The target was an HNH endonuclease from Thermaceae.

Target sequence: MSWREVLVIHKTLRGIGWESLLVDRGESGYRNEFLPDGRIVYPGEGLRGNQQPTGGNRILLEAYADKRPMRVFAREGPNRWCDLGKYRVEKVQYSWLPPERRYIYRFTLTPELSTDYESKLWL

Starting minibinder: FRLSKEELREAIELARDKPEDYVENVADYLVDNYSIEEIRRILSDFDEEVREKLMRAVEEQRR

The predicted pose of the binder on its target:
């Protein structure tokens, strides 16, 4: 998918939208962690100070509480995006980040498959 | 999450034909990631219609 196609669906320049997320496959460092089992650890929104339960963080906290699926788009290169399908927020952590000396959210996302027990690959 | 320069520029160009909610979203992103002088430099590459539309929204968000 092109960036323009993603933006038509995602509708915001922020990483966290109402029903979708933008992820980067590891170039930016602090943003995303792709786990071997196919889960994603997504850091919260906020560049300075302790992150707050507002804006995008509130969207993900509510998606966690409501079990609302989130569509995940991954940037794989210049103007190259992959639709990873639906994920759910299965865990929320608010924890100290030593290098930045502040608290951040970490949202654990798991693929929303027809059977969760079959998540052998990222697909 | 942070957009590439190319992604940001394409999103700015789209603001020409988008409703105010989109324009405010772009302005909000710019204010969160850049100084006012950086924003003016970024927008200087765009025509007057786009530049004025976004600068108005940026200035409103800084107040």
């Amino acid at each position: 998918m092109s960036w323009r196609e993603v933006l038509v669906i995602h509708k915001t320049l922020r990483g966290i939208g109402w029903e979708s997320l933008l992820v980067d496959r590891g170039e930016s460092g602090y943003r995303n962690e792709f786990l071997p089992d196919g889960r994603i650890v997504y850091p919260g929104e906020g560049l300075r100070g302790n992150q707050q339960p507002t804006g995008g963080n509130r969207i993900l906290l509510e998606a966690y509480a409501d079990k609302r699926p989130m569509r995940v788009f991954a940037r794989e290169g210049p103007n190259r995006w992959c639709d990873l399908g639906k994920y759910r927020v299965e865990k929320v952590q608010y924890s100290w980040l030593p290098p930045e000396r502040r608290y951040i959210y970490r949202f654990t996302l798991t693929p929303e498959l027809s059977t969760d027990y079959e998540s052998k690959l990222w697909l | 999450f942070r957009l590439s320069k190319e992604e940001l520029r394409e999103a700015i160009e789209l603001a020409r034909d988008k409703p105010e909610d989109y324009v405010e979203n772009v302005a909000d992103y710019l204010v969160d990631n850049y100084s006012i002088e950086e924003i003016r430099r970024i927008l200087s590459d765009f025509d007057e219609e786009v530049r004025e539309k976004l600068m108005r929204a940026v200035e409103e968000q800084r107040r």

All structures here were computed, and every effect on binding is a prediction drawn from them rather than a measurement.

The first variant made two replacements in the binder, E7Q and Y22A. E7, in helix 1, had formed a salt bridge with target R75, hydrogen-bonded to target W81, and met target W3 through packing and a backbone hydrogen bond. Y22, in helix 2, had rested on target L7. Predicted binding was weaker, and the binder could not be placed reliably. Losing either the charge or the aromatic ring could have been responsible.

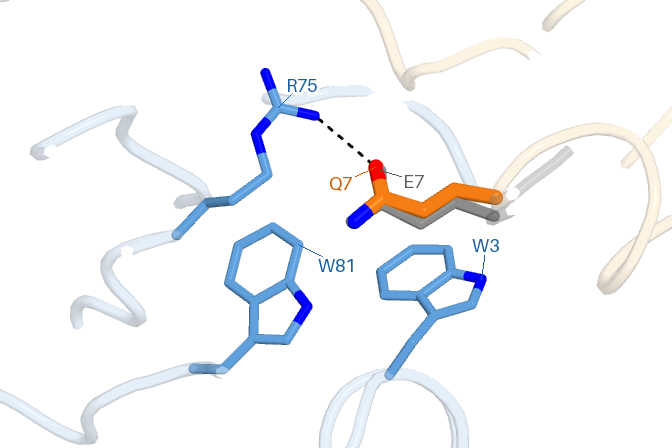
E7Q, with the old side chain in gray, the new one in orange, and target W3, R75 and W81 in blue. Throughout, dashed lines are the polar contacts of just the one model drawn; the text counts only contacts that most of the models share.

F1Y was then paired with E7W. F1, in the binder's N-terminal loop, had nestled among target G15, L22, V23, R75 and W81, sharing the last two with E7. The result was a large predicted loss, with no dependable binding geometry. Tryptophan put bulk where a salt bridge had been, and tyrosine brought a hydroxyl to a largely nonpolar contact, but their effects could not be separated.

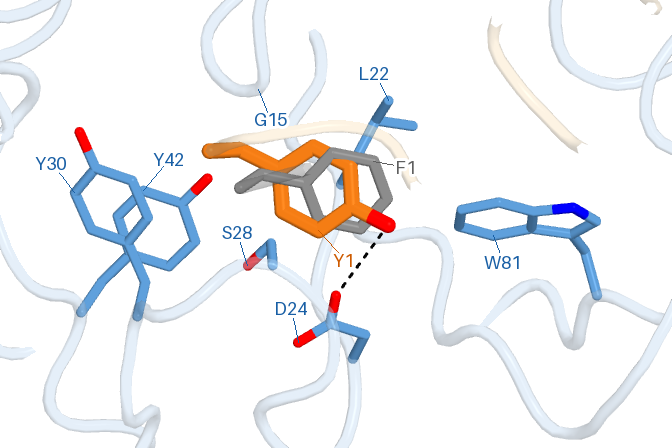
F1Y among target residues including G15, L22, Y42 and W81.

I36L changed a helix 3 residue that had no persistent contact with the target. Computed binding stayed about level, and the starting design was retained. Leucine made no lasting contact either, so this exchange of similar hydrophobic side chains probably left the interface alone.

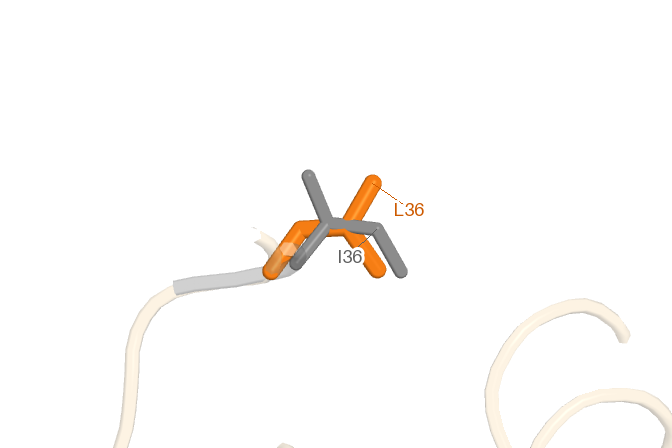
I36L, with no target residue near enough to be drawn.

E7I altered only the glutamate that had engaged target W3, R75 and W81. This variant was predicted to bind far worse, and its position on the target was uncertain. An isoleucine side chain can neither pair with arginine nor form hydrogen bonds, so hydrophobic bulk seemed a poor substitute here, even beside two tryptophans.

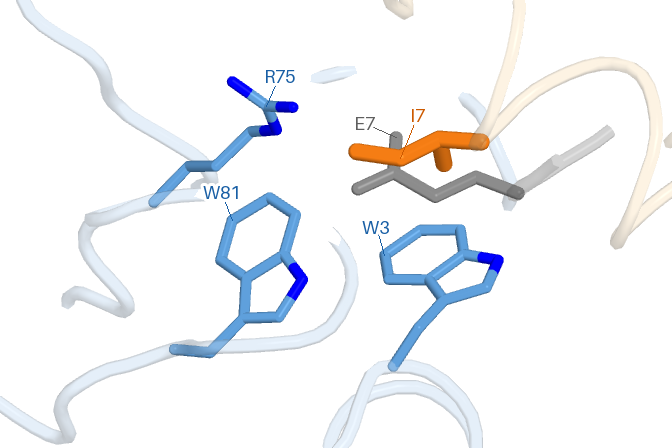
E7I beside target W3, R75 and W81.

The next variant combined F1M, at the ring lying against target L22 and W81, with E10D in helix 1. E10 had touched target W3 and R4 and formed a salt bridge with the latter. The modelled interaction got weaker, leaving no trustworthy contacts to inspect. Methionine lacks a flat aromatic face and aspartate has less reach than glutamate; either might have mattered.

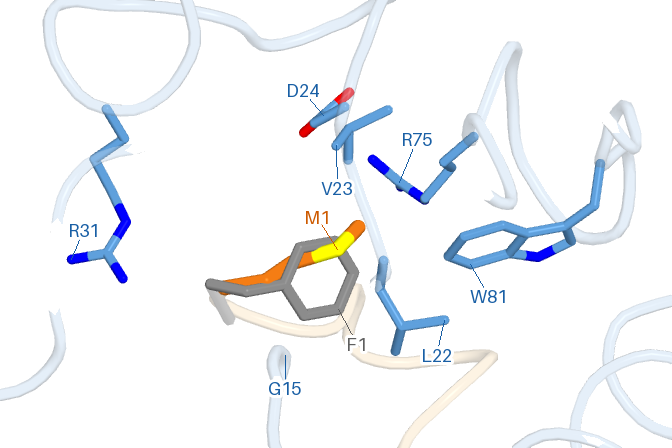
F1M with target residues including G15, L22, V23, R75 and W81.

E7Q and D28S together neutralized two binder acids: E7, the partner of target R75, and D28 in helix 2, which had paired with target R14. Computed binding went down, and no convincing arrangement of the complex emerged. The target's arginines plausibly favored acidic partners, though the pair did not show how much each acid contributed.

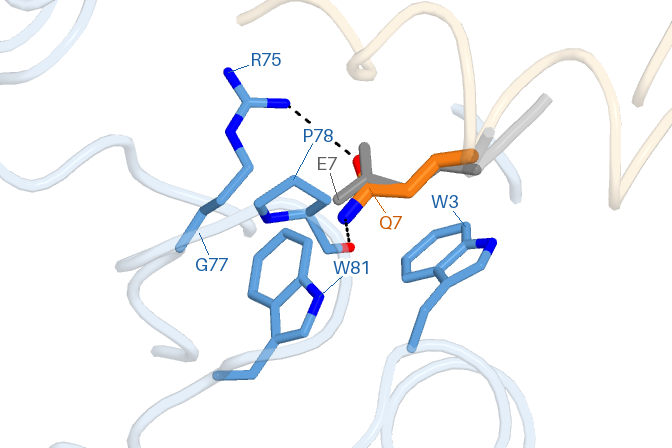
E7Q near target W3, R75, G77, P78 and W81.

F1A cut the side chain that had contacted target G15, L22, V23, R75 and W81 back to a methyl group. It gave a predicted loss, and the binder's placement became unreliable. As a lone replacement, it pointed to the phenyl ring itself, whose space alanine was presumably too small to fill.

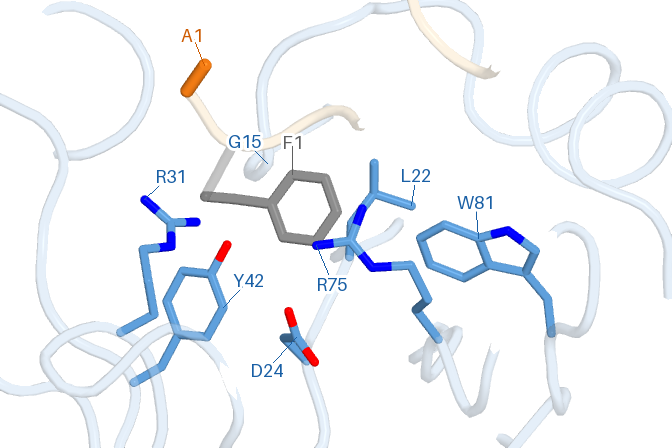
F1A overlaid on the earlier design's pose, with target residues including G15, L22, R75 and W81.

E7R with D28N reversed the charge facing target R75 and neutralized one facing target R14. Predicted binding was much weaker, with no well-defined complex. Repulsion between the new arginine and target R75 was a reasonable suspect, although the lost charge at binder position 28 may have added to it.

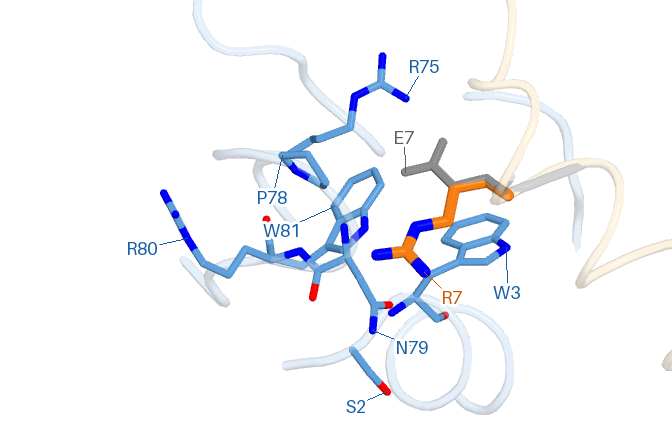
E7R superimposed on the earlier design's pose, with target residues including W3, R75, N79 and W81.

L14Q and N33Q placed glutamines in helices 1 and 2. L14 had leaned on target R4, while N33 had only grazed target L47. The modelled interaction was about as strong as before, and neither replacement was kept. Both glutamines preserved the old contacts. Elsewhere, binder D32 gained packing against target R14, while binder N25 lost its hold on target T12 and the backbone of L13, suggesting that those contacts were either minor or compensated.

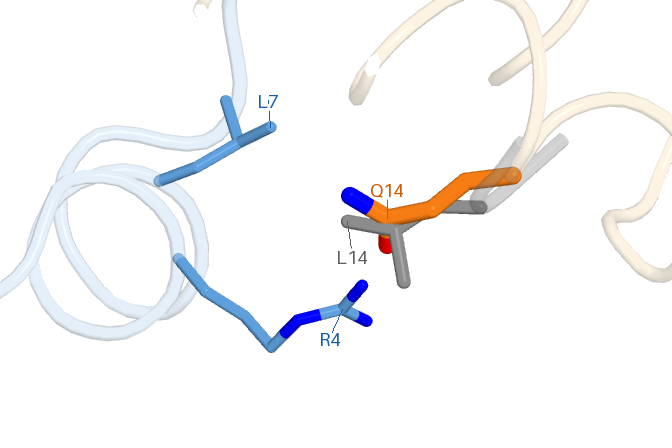
L14Q next to target R4 and L7.

K18Q removed a positive charge from the loop between helices 1 and 2, where the lysine had made no regular contact with the target. Computed binding went up, and this became the best design so far. Q18 also stayed clear of the interface, but binder E7, L14 and Y22 gained packing against target R75, L7 and K11, respectively. Binder E7 and N25 lost their respective hydrogen bonds to target W81 and T12, and binder E10 stopped packing against target R4. Less positive charge may have suited this arginine-rich site, but the contacts offered no clear explanation.

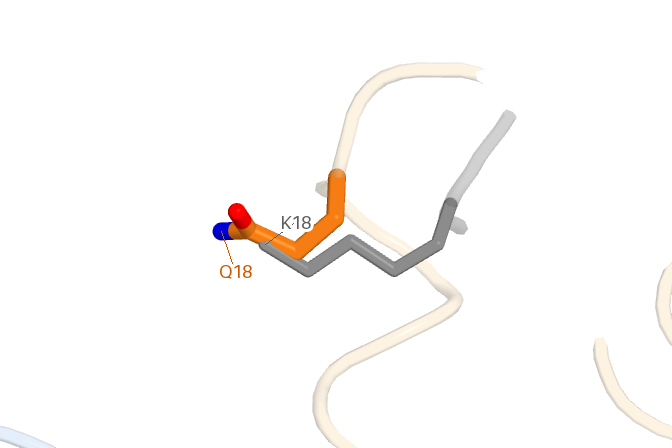
K18Q, with no target residue within drawing range.

With K18Q carried forward, D28W exchanged an acid that had paired with target R14 for a large aromatic side chain. The variant was predicted to bind worse. Tryptophan did lie against R14, but that arginine lost its salt bridge to binder D32 as well. Binder L14 also left target R4, and binder N25 traded a hydrogen bond to the target K11 backbone for one to T12. Packing against this arginine apparently could not make up for charge pairing.

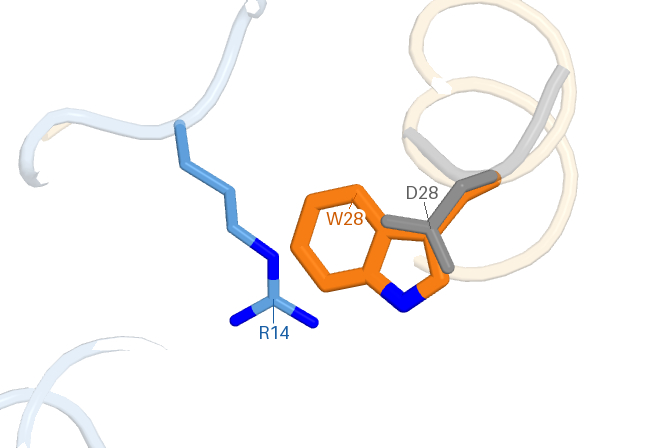
D28W alongside target R14.

F1M was next combined with D32V. In the best design so far, F1 had touched target G15, L22, R75 and W81, and D32, in helix 2, had both packed and paired with target R14. The outcome was a predicted loss. Methionine kept target L22 and W81 but exchanged G15 and R75 for V23 and D24, while valine scarcely reached target R14. The cost could have come from the missing ring, the missing salt bridge, or both.

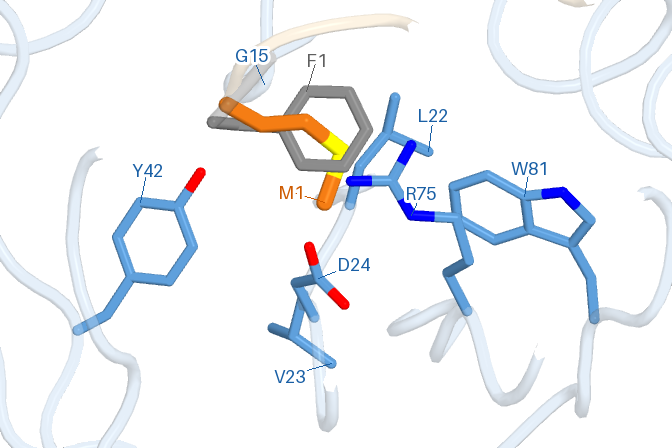
F1M amid target residues including L22, V23, D24, R75 and W81.

E7D kept the charge but removed one methylene from the side chain lying against target W3 and R75. Computed binding went down sharply. Aspartate retained the salt bridge and the W3 contacts, yet no longer packed against R75. That target arginine also lost its packing with binder F1 and its backbone hydrogen bond with binder R2, gaining a hydrogen bond to binder S4, and binder L14 parted from target L7. The shorter acid probably held R75 in a geometry that suited the binder's N-terminal loop less well.

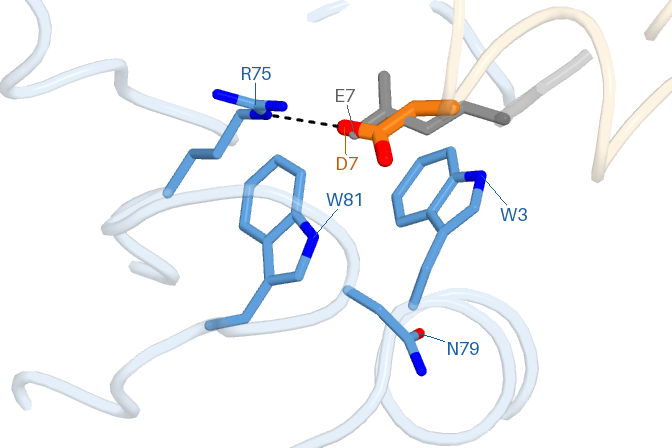
E7D with target W3, R75, N79 and W81.

E7K put a positive charge at the same site, where glutamate had touched target W3 and paired with R75. The modelled interaction became far weaker, and the binder could not be docked with any certainty. Lysine was likely repelled by the target arginine, consistent with the earlier variant containing E7R.

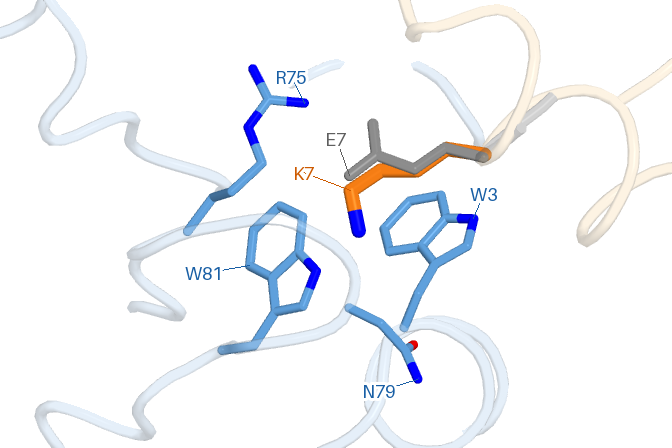
E7K laid over the earlier design's pose, with target W3, R75, N79 and W81.

N25E introduced an acid in helix 2, where asparagine had rested against target T12 and hydrogen-bonded to the backbone of target K11. Predicted binding was essentially unchanged, so the replacement was not retained. Glutamate made a hydrogen bond to T12 instead, and binder Y22 lost contact with target K11. One polar arrangement seemed to serve about as well as the other.

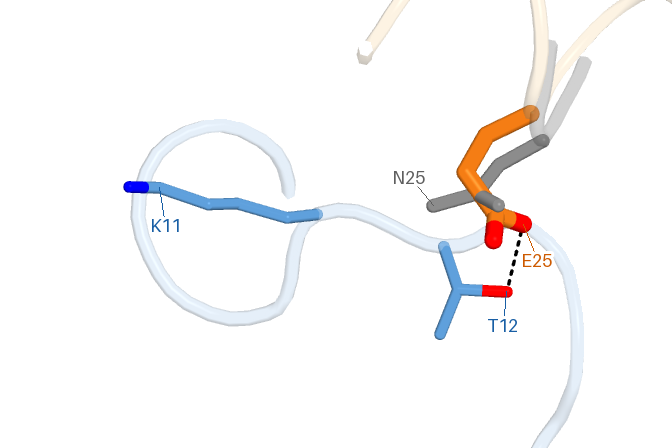
N25E beside target K11 and T12.

E7Q was then made alone, preserving the length of the side chain that had met target W3 and R75 while removing its charge. Predicted binding was weaker. Glutamine kept the W3 contacts, but a hydrogen bond took the place of the salt bridge and packing with R75. The penalty was smaller than for aspartate, suggesting that reach mattered at least as much as charge; only glutamate supplied both.

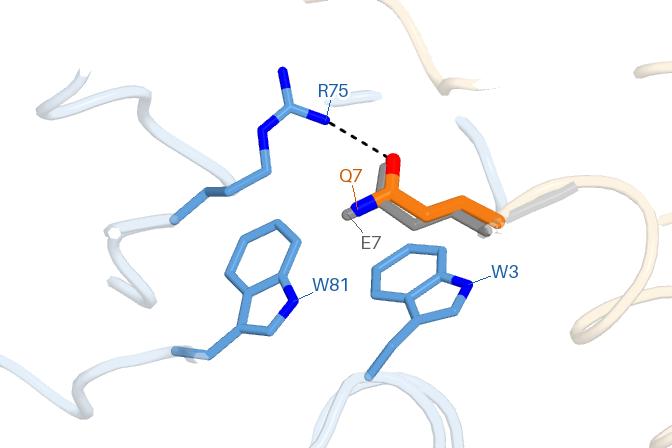
E7Q shown with target W3, R75 and W81.

L3P changed a residue in the N-terminal loop that had sat against target W3 and L13. It produced a large predicted gain and became the best design so far. Proline kept only the L13 contact, but binder F1 now reached target W3, and binder R2 gained packing and a backbone hydrogen bond with target S28. Because proline restricts the backbone, it may have held the loop in a shape that presented its neighbors better.

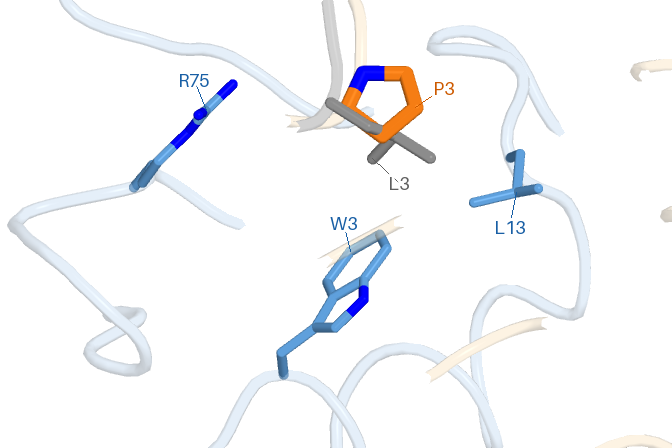
L3P near target W3, L13 and R75.

On the design carrying K18Q and L3P, A11G was combined with E52R. A11, in helix 1, had packed against target L7 and L13, whereas E52, in helix 4, had no sustained target contact. The variant was predicted to bind better, and both replacements were kept. Glycine only brushed target W3, L7 and L13, and R52 found no stable partner on the target. Binder Y29 gained contact with target R14, while binder P3 lost target L13. Removing the methyl group may have let the helices settle differently, but the contacts did not establish a cause, and neither replacement could be credited alone.

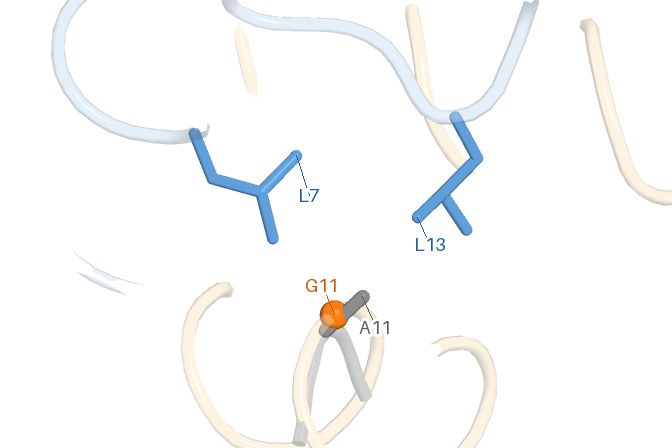
A11G next to target L7 and L13.

The best design overall thus carried L3P, A11G, K18Q and E52R. Its predicted binding was far stronger than that of the starting design, and its interface was modelled with confidence.

Final minibinder: FRPSKEELREGIELARDQPEDYVENVADYLVDNYSIEEIRRILSDFDEEVRRKLMRAVEEQRR

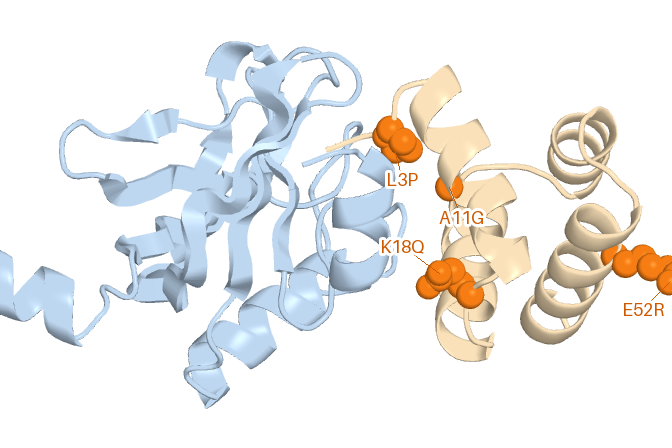
The whole final complex, with the target in pale blue, the binder in pale orange, and side chains that differ from the start as orange spheres.

Taken together, the predictions favored a binder anchored around target W3, R75 and W81. The clearest preference was for glutamate at binder position 7, with the length and charge to meet target R75 while lying against W3. Phenylalanine suited binder position 1, where it finally contacted target W3, G15, L22, R75 and W81, although alanine was the only alternative tested alone. Proline was preferred to leucine at position 3, probably for shaping the loop in which binder R2 made backbone hydrogen bonds with target S28 and R75 and touched target Y30 and L47.

Along helix 2, the predictions favored acids at positions 28 and 32 facing target R14, with more direct evidence for 28. Binder V26 and Y29 covered target L13 with hydrophobic surface, though neither was varied, and binder E10, L14 and Y22 added packing along the target stretch from W3 to K11. Binder positions 14, 25, 33 and 36 tolerated the replacements tried, glutamine was preferred to lysine at 18, and G11 and R52 were supported only as a pair. For predicted binding, the things to avoid were a shorter, neutral, hydrophobic or positive side chain at position 7, removal of the ring at position 1, and loss of the acids facing target R14.